The site on this DUF952 domain-containing protein from Ferrimonas posed a problem of mixed chemistry. Arginines, lysines and glutamates lay among small residues, aromatic rings and exposed backbone, so a helical minibinder had to accommodate charges of both signs while finding surface to pack against.

Target sequence: MQLYRVVSQADWQEALRTGLVPRCGSDQRAGWIHLNTPEDVETVAARYFSPKERPLALLLDLTEQQANLSWLAPTEAKPWRQPILSVPQLQRAWVVAVRRLEPSGESPALGYRLGEALPLSRKQQRLPVGGVVFCGGVRRR

Starting binder, 88 residues: MEELRKKLEKLVKDIKKAVAKNQLKDPKIKKNLANRIKNILDKLKGRLSKEEKSIKKLFKIIKTSTDEDRVFGMFKVLIDIAEDAIDQ

Each mutant carried substitutions in the binder and was compared with the working design, the best up to that point. All structures and effects described here were computed, and none was checked by experiment.

## Mutant 1: V12I

Val12, in the binder's first helix, only grazed the target's Arg47. Changing it to isoleucine was predicted to strengthen binding, and V12I entered the working design. Ile12 packed against Arg47, probably because its extra carbon reached the arginine's hydrocarbon stem, although binder Lys16 lost a hydrogen bond to the backbone of target Phe49.

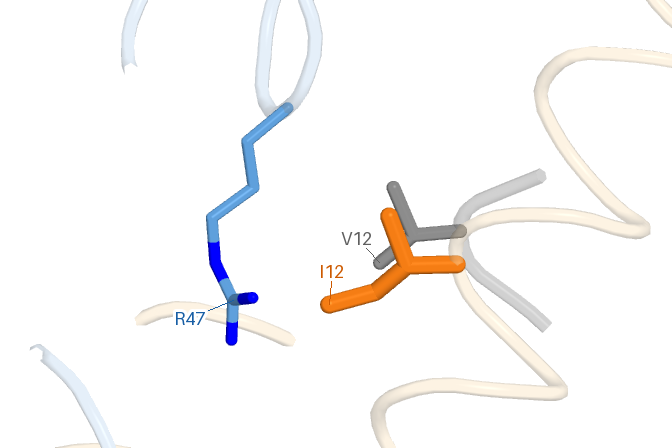
V12I beside target Arg47, with the old side chain gray, the new one orange and target residues blue. In every panel, a dashed line is a polar contact in that particular model; the discussion ignores those that don't recur across predictions.

## Mutant 2: D80Y

In helix 3, Asp80 hydrogen-bonded to target Ser26 and formed salt bridges with Arg29 and Lys78. With tyrosine there, predicted binding was sharply reduced. No reliable docking emerged, so the contacts could not show why this mutant fell behind.

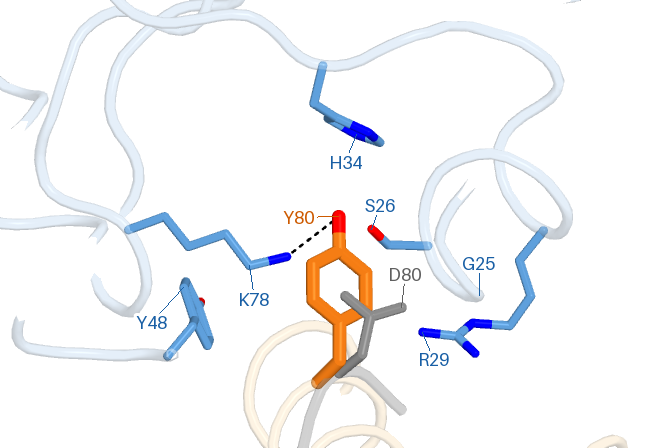
D80Y among target Gly25, Ser26, Arg29, His34, Tyr48 and Lys78.

## Mutant 3: K17E

Lys17 rested against the target's Leu110. Reversing its charge left predicted binding essentially unchanged, and the lysine stayed. Glu17 found no lasting partner, suggesting that the original contact contributed little.

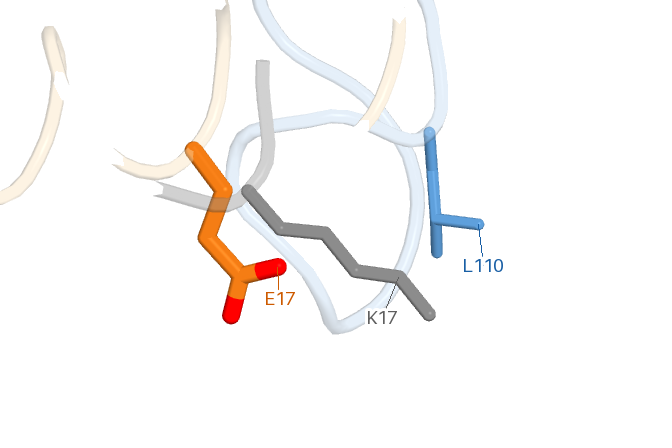
K17E near target Leu110.

## Mutant 4: K76P

Lys76, in helix 3, paired with target Glu53 and hydrogen-bonded to the backbone of Tyr48. The proline mutant scored far below the working design and could not be placed confidently. Proline can make neither interaction and tends to kink helices, so lost contacts, distortion or both may have been responsible.

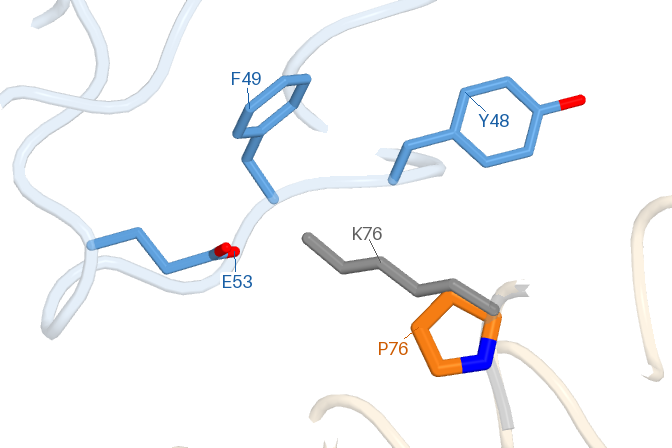
K76P laid onto the earlier design's pose, with target Tyr48, Phe49 and Glu53.

## Mutant 5: R5Q + K16R

Binder Arg5 lay against target Glu76 and Ala77, forming a salt bridge with the glutamate, while Lys16 hydrogen-bonded to the backbone of Ala46 and Leu110. The pair of substitutions was expected to reduce affinity and was dropped. Arg16 preserved the lysine's contacts, but Gln5 kept only the packing. Salt bridges from binder Glu51 to target Arg29 and from binder Glu83 to target Lys78 also vanished. Weaker charge pairing was a plausible cause, though neither substitution was tested alone.

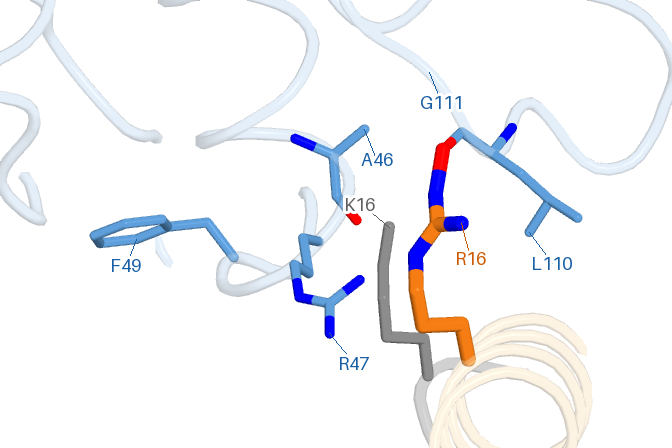
K16R with target Ala46, Arg47, Phe49, Leu110 and Gly111.

## Mutant 6: K17I + D80Y

Here Lys17, which touched target Leu110, became isoleucine, and Asp80, the partner of target Ser26, Arg29 and Lys78, became tyrosine. The combination came out ahead in the prediction, and both were carried forward. Ile17 packed on target Pro108 and Leu110, while Tyr80 lay across Gly25, Ser26 and Tyr48.

Added nonpolar contact may have offset the lost salt bridges. Yet D80Y alone had fared very poorly, and the contacts did not explain the reversal. With K17I never tested alone, the gain could be assigned only to the pair.

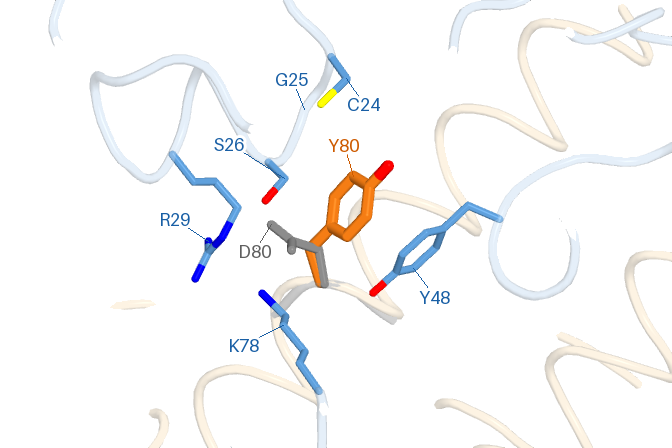
D80Y with target Cys24, Gly25, Ser26, Arg29, Tyr48 and Lys78.

## Mutant 7: F72R

Phe72, in helix 3, pressed against target Ser50 and Glu53. Arginine in its place was predicted to weaken binding greatly, leaving no trustworthy model of the complex. Although it could in principle pair with Glu53, a flexible, charged chain probably could not replace the packing of a flat ring.

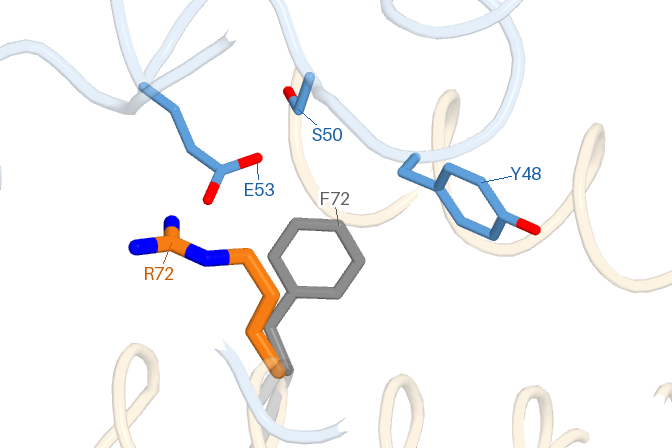
F72R laid onto the earlier design's pose, with target Tyr48, Ser50 and Glu53.

## Mutant 8: D84G

Asp84 formed salt bridges with the target's Arg29 and Lys78 in the working design. Its replacement by glycine came out far behind in the prediction. Gly84 made no stable contact, and binder Tyr80 slipped away from target Gly25 and Tyr48. Removing the charge and loosening the helix probably both hurt.

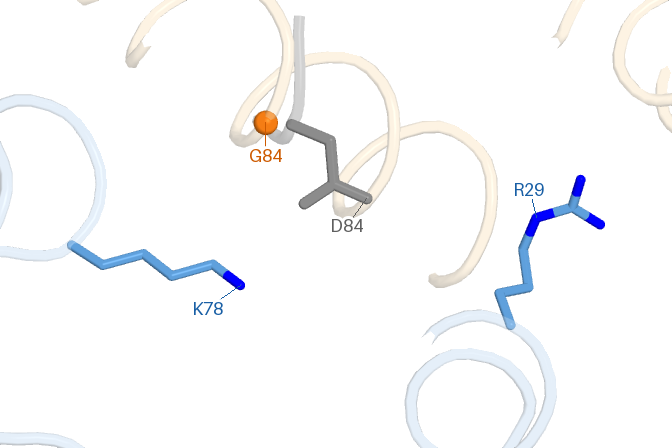
D84G near target Arg29 and Lys78.

## Mutant 9: K13I + E83F

Lys13 leaned on target Leu110. Glu83 formed a salt bridge with target Arg47, hydrogen-bonded to Tyr48 and packed against Ala77 and Lys78. Making both binder residues hydrophobic was expected to reduce affinity severely. Ile13 still touched Leu110, and Phe83 packed on Arg47, Tyr48 and Ala77, but the glutamate's polar bonds were gone. Their loss was the likelier cause, although the substitutions were not separated and other contacts shifted too.

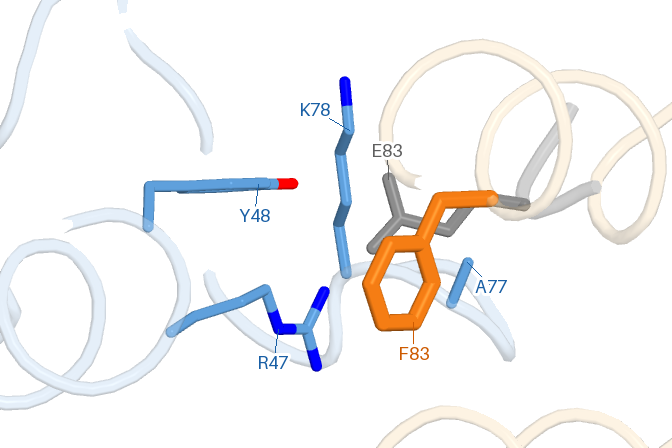
E83F among target Arg47, Tyr48, Ala77 and Lys78.

## Mutant 10: M1H

Met1, at the binder's amino terminus, merely brushed target Glu76. With histidine there, the design scored far below its parent. His1 brushed the same residue, so the contacts offered no explanation for the drop.

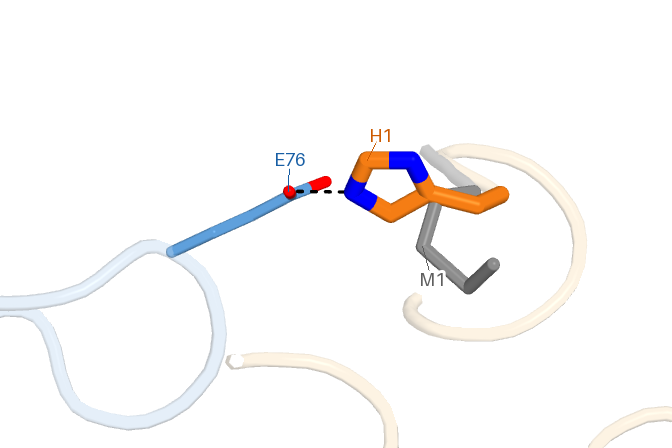
M1H near target Glu76.

## Mutant 11: N22G + D87E

Asn22, in a binder loop, hydrogen-bonded to target Lys52. Asp87 bonded to target Thr75 and the backbone of Glu76 and Ala77. Predicted binding was greatly reduced when both were replaced, and the binder's placement became uncertain. Glycine removed a hydrogen-bonding side chain, while the longer glutamate may have overshot the aspartate's partners. Either could have mattered.

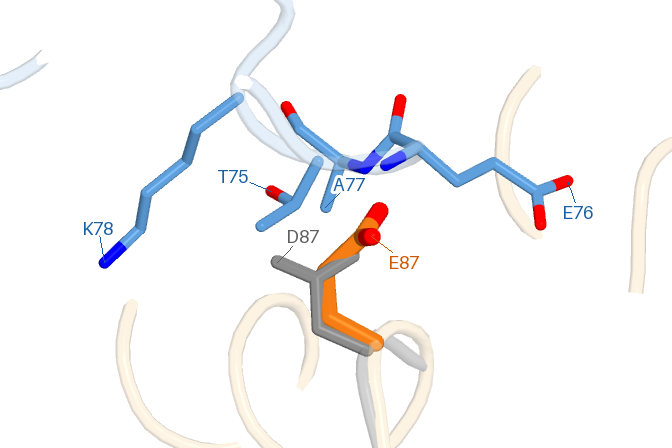
D87E laid onto the earlier design's pose, with target Thr75, Glu76, Ala77 and Lys78.

## Mutant 12: E51K

Glu51 reached from helix 2 to form a salt bridge with target Arg29. Switching it to lysine was predicted to weaken binding substantially. Lys51 held no steady contact, and binder Tyr80 lost touch with target Gly25. An attraction to Arg29 had presumably become a repulsion.

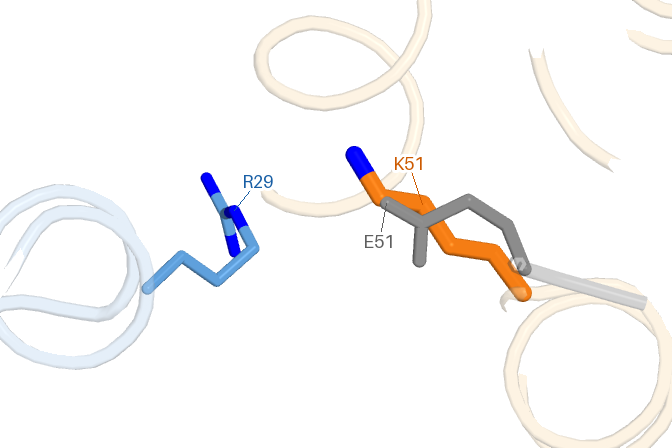
E51K near target Arg29.

## Mutant 13: R5N + E51N

Binder Arg5 packed on target Glu76, and binder Glu51 paired with target Arg29. With asparagine at both positions, the mutant came out behind in the prediction. Asn5 gained hydrogen bonds to Glu76, whereas Asn51 had no lasting partner. The milder setback than with E51K was consistent with a neutral residue costing less than an opposing charge, but R5N clouded the comparison.

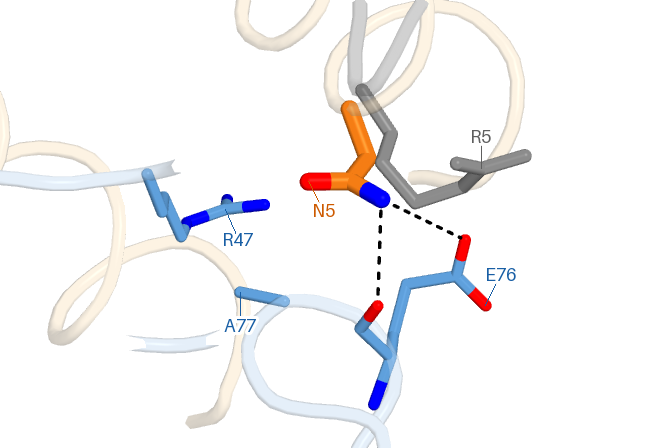
R5N with target Arg47, Glu76 and Ala77.

## Mutant 14: F72M

Phe72, still packed against target Ser50 and Glu53, was changed to methionine. This was expected to reduce affinity steeply, and no dependable pose was found. Alongside F72R, the result suggested that the position needed the ring's shape and rigidity, since a flexible chain fell short whether charged or nonpolar.

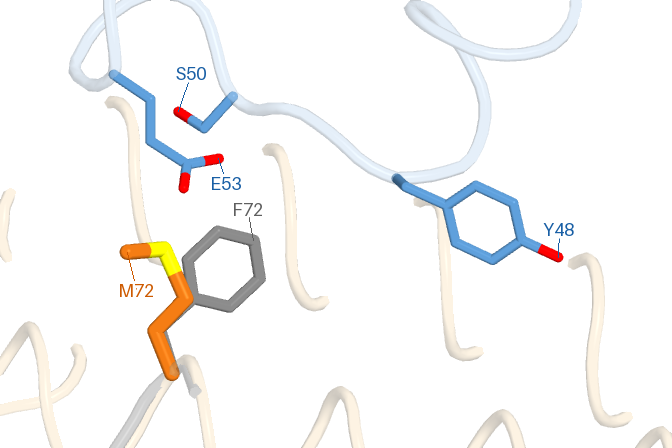
F72M laid onto the earlier design's pose, with target Tyr48, Ser50 and Glu53.

## Mutant 15: V19Y

Val19, in helix 1, touched only the target's Ser50 at this stage. Predicted binding was improved with tyrosine, and V19Y joined the working design. Tyr19 kept Ser50 and extended over Lys52 and Glu53, though binder Lys13 left target Leu110. The broad ring probably covered the stems of these charged residues while its hydroxyl tolerated the polar surroundings.

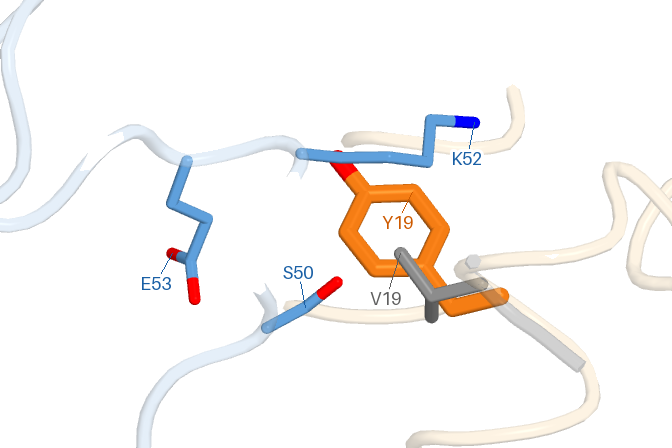
V19Y against target Ser50, Lys52 and Glu53.

## Mutant 16: I17L

By now Ile17 had no consistent contact with the target. Leucine scored about level with it, so isoleucine remained. Leu17 and binder Lys13 both packed on target Leu110, and binder Lys16 regained its bond to the Phe49 backbone. As with K17E, changing contacts around Leu110 seemed to matter little.

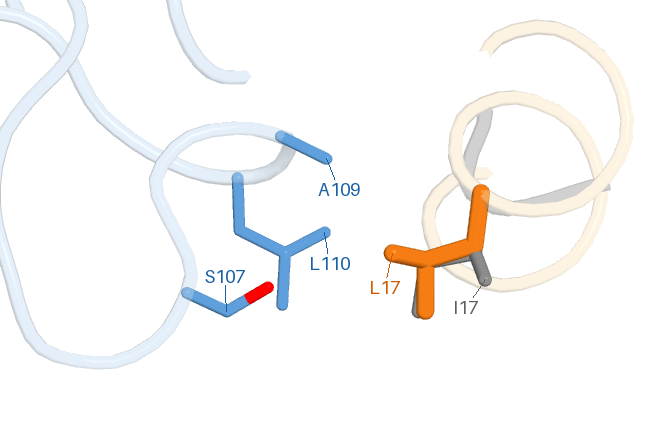
I17L near target Ser107, Ala109 and Leu110.

## What this target wants from a binder

The best design was mutant 15, carrying V12I + K17I + V19Y + D80Y. It scored far above the starting binder, with a confidently predicted interface.

Final sequence: MEELRKKLEKLIKDIKIAYAKNQLKDPKIKKNLANRIKNILDKLKGRLSKEEKSIKKLFKIIKTSTDEDRVFGMFKVLIYIAEDAIDQ

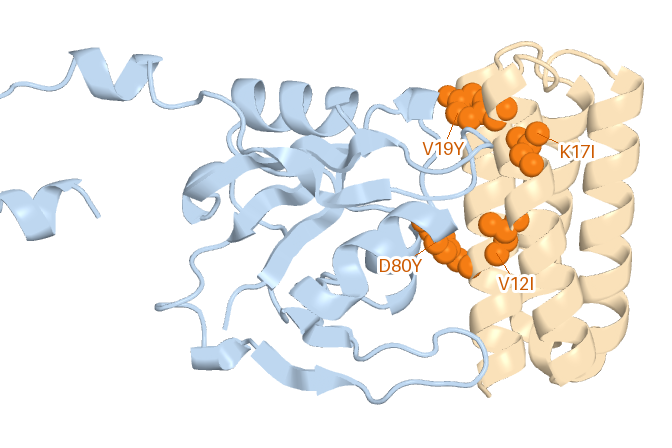
The final complex, with the target pale blue, the binder pale orange and side chains that differ from the start as orange spheres.

The predictions favored acidic binder residues facing the target's basic ones, with Glu51 and Asp84 at Arg29 and, less directly tested, Glu83 at Arg47 and Tyr48. Binder Lys76 supplied the opposite charge for target Glu53. Keeping binder Arg5 and Asp87 against the target's Thr75 to Ala77 loop also looked preferable, though they were changed only alongside other residues.

For packing, the models favored isoleucine at binder position 12 against target Arg47, and aromatic rings at positions 19 and 72 over target Ser50 and Glu53. Tyr80 was favored only together with Ile17, even though position 17 otherwise tolerated change.

The changes to avoid, by these predictions, were a positive charge facing target Arg29, proline or glycine at the contact positions of helix 3, and a flexible chain in place of binder Phe72. Added bulk was most dependable where it enlarged a small hydrophobic contact and left the charge pairs intact.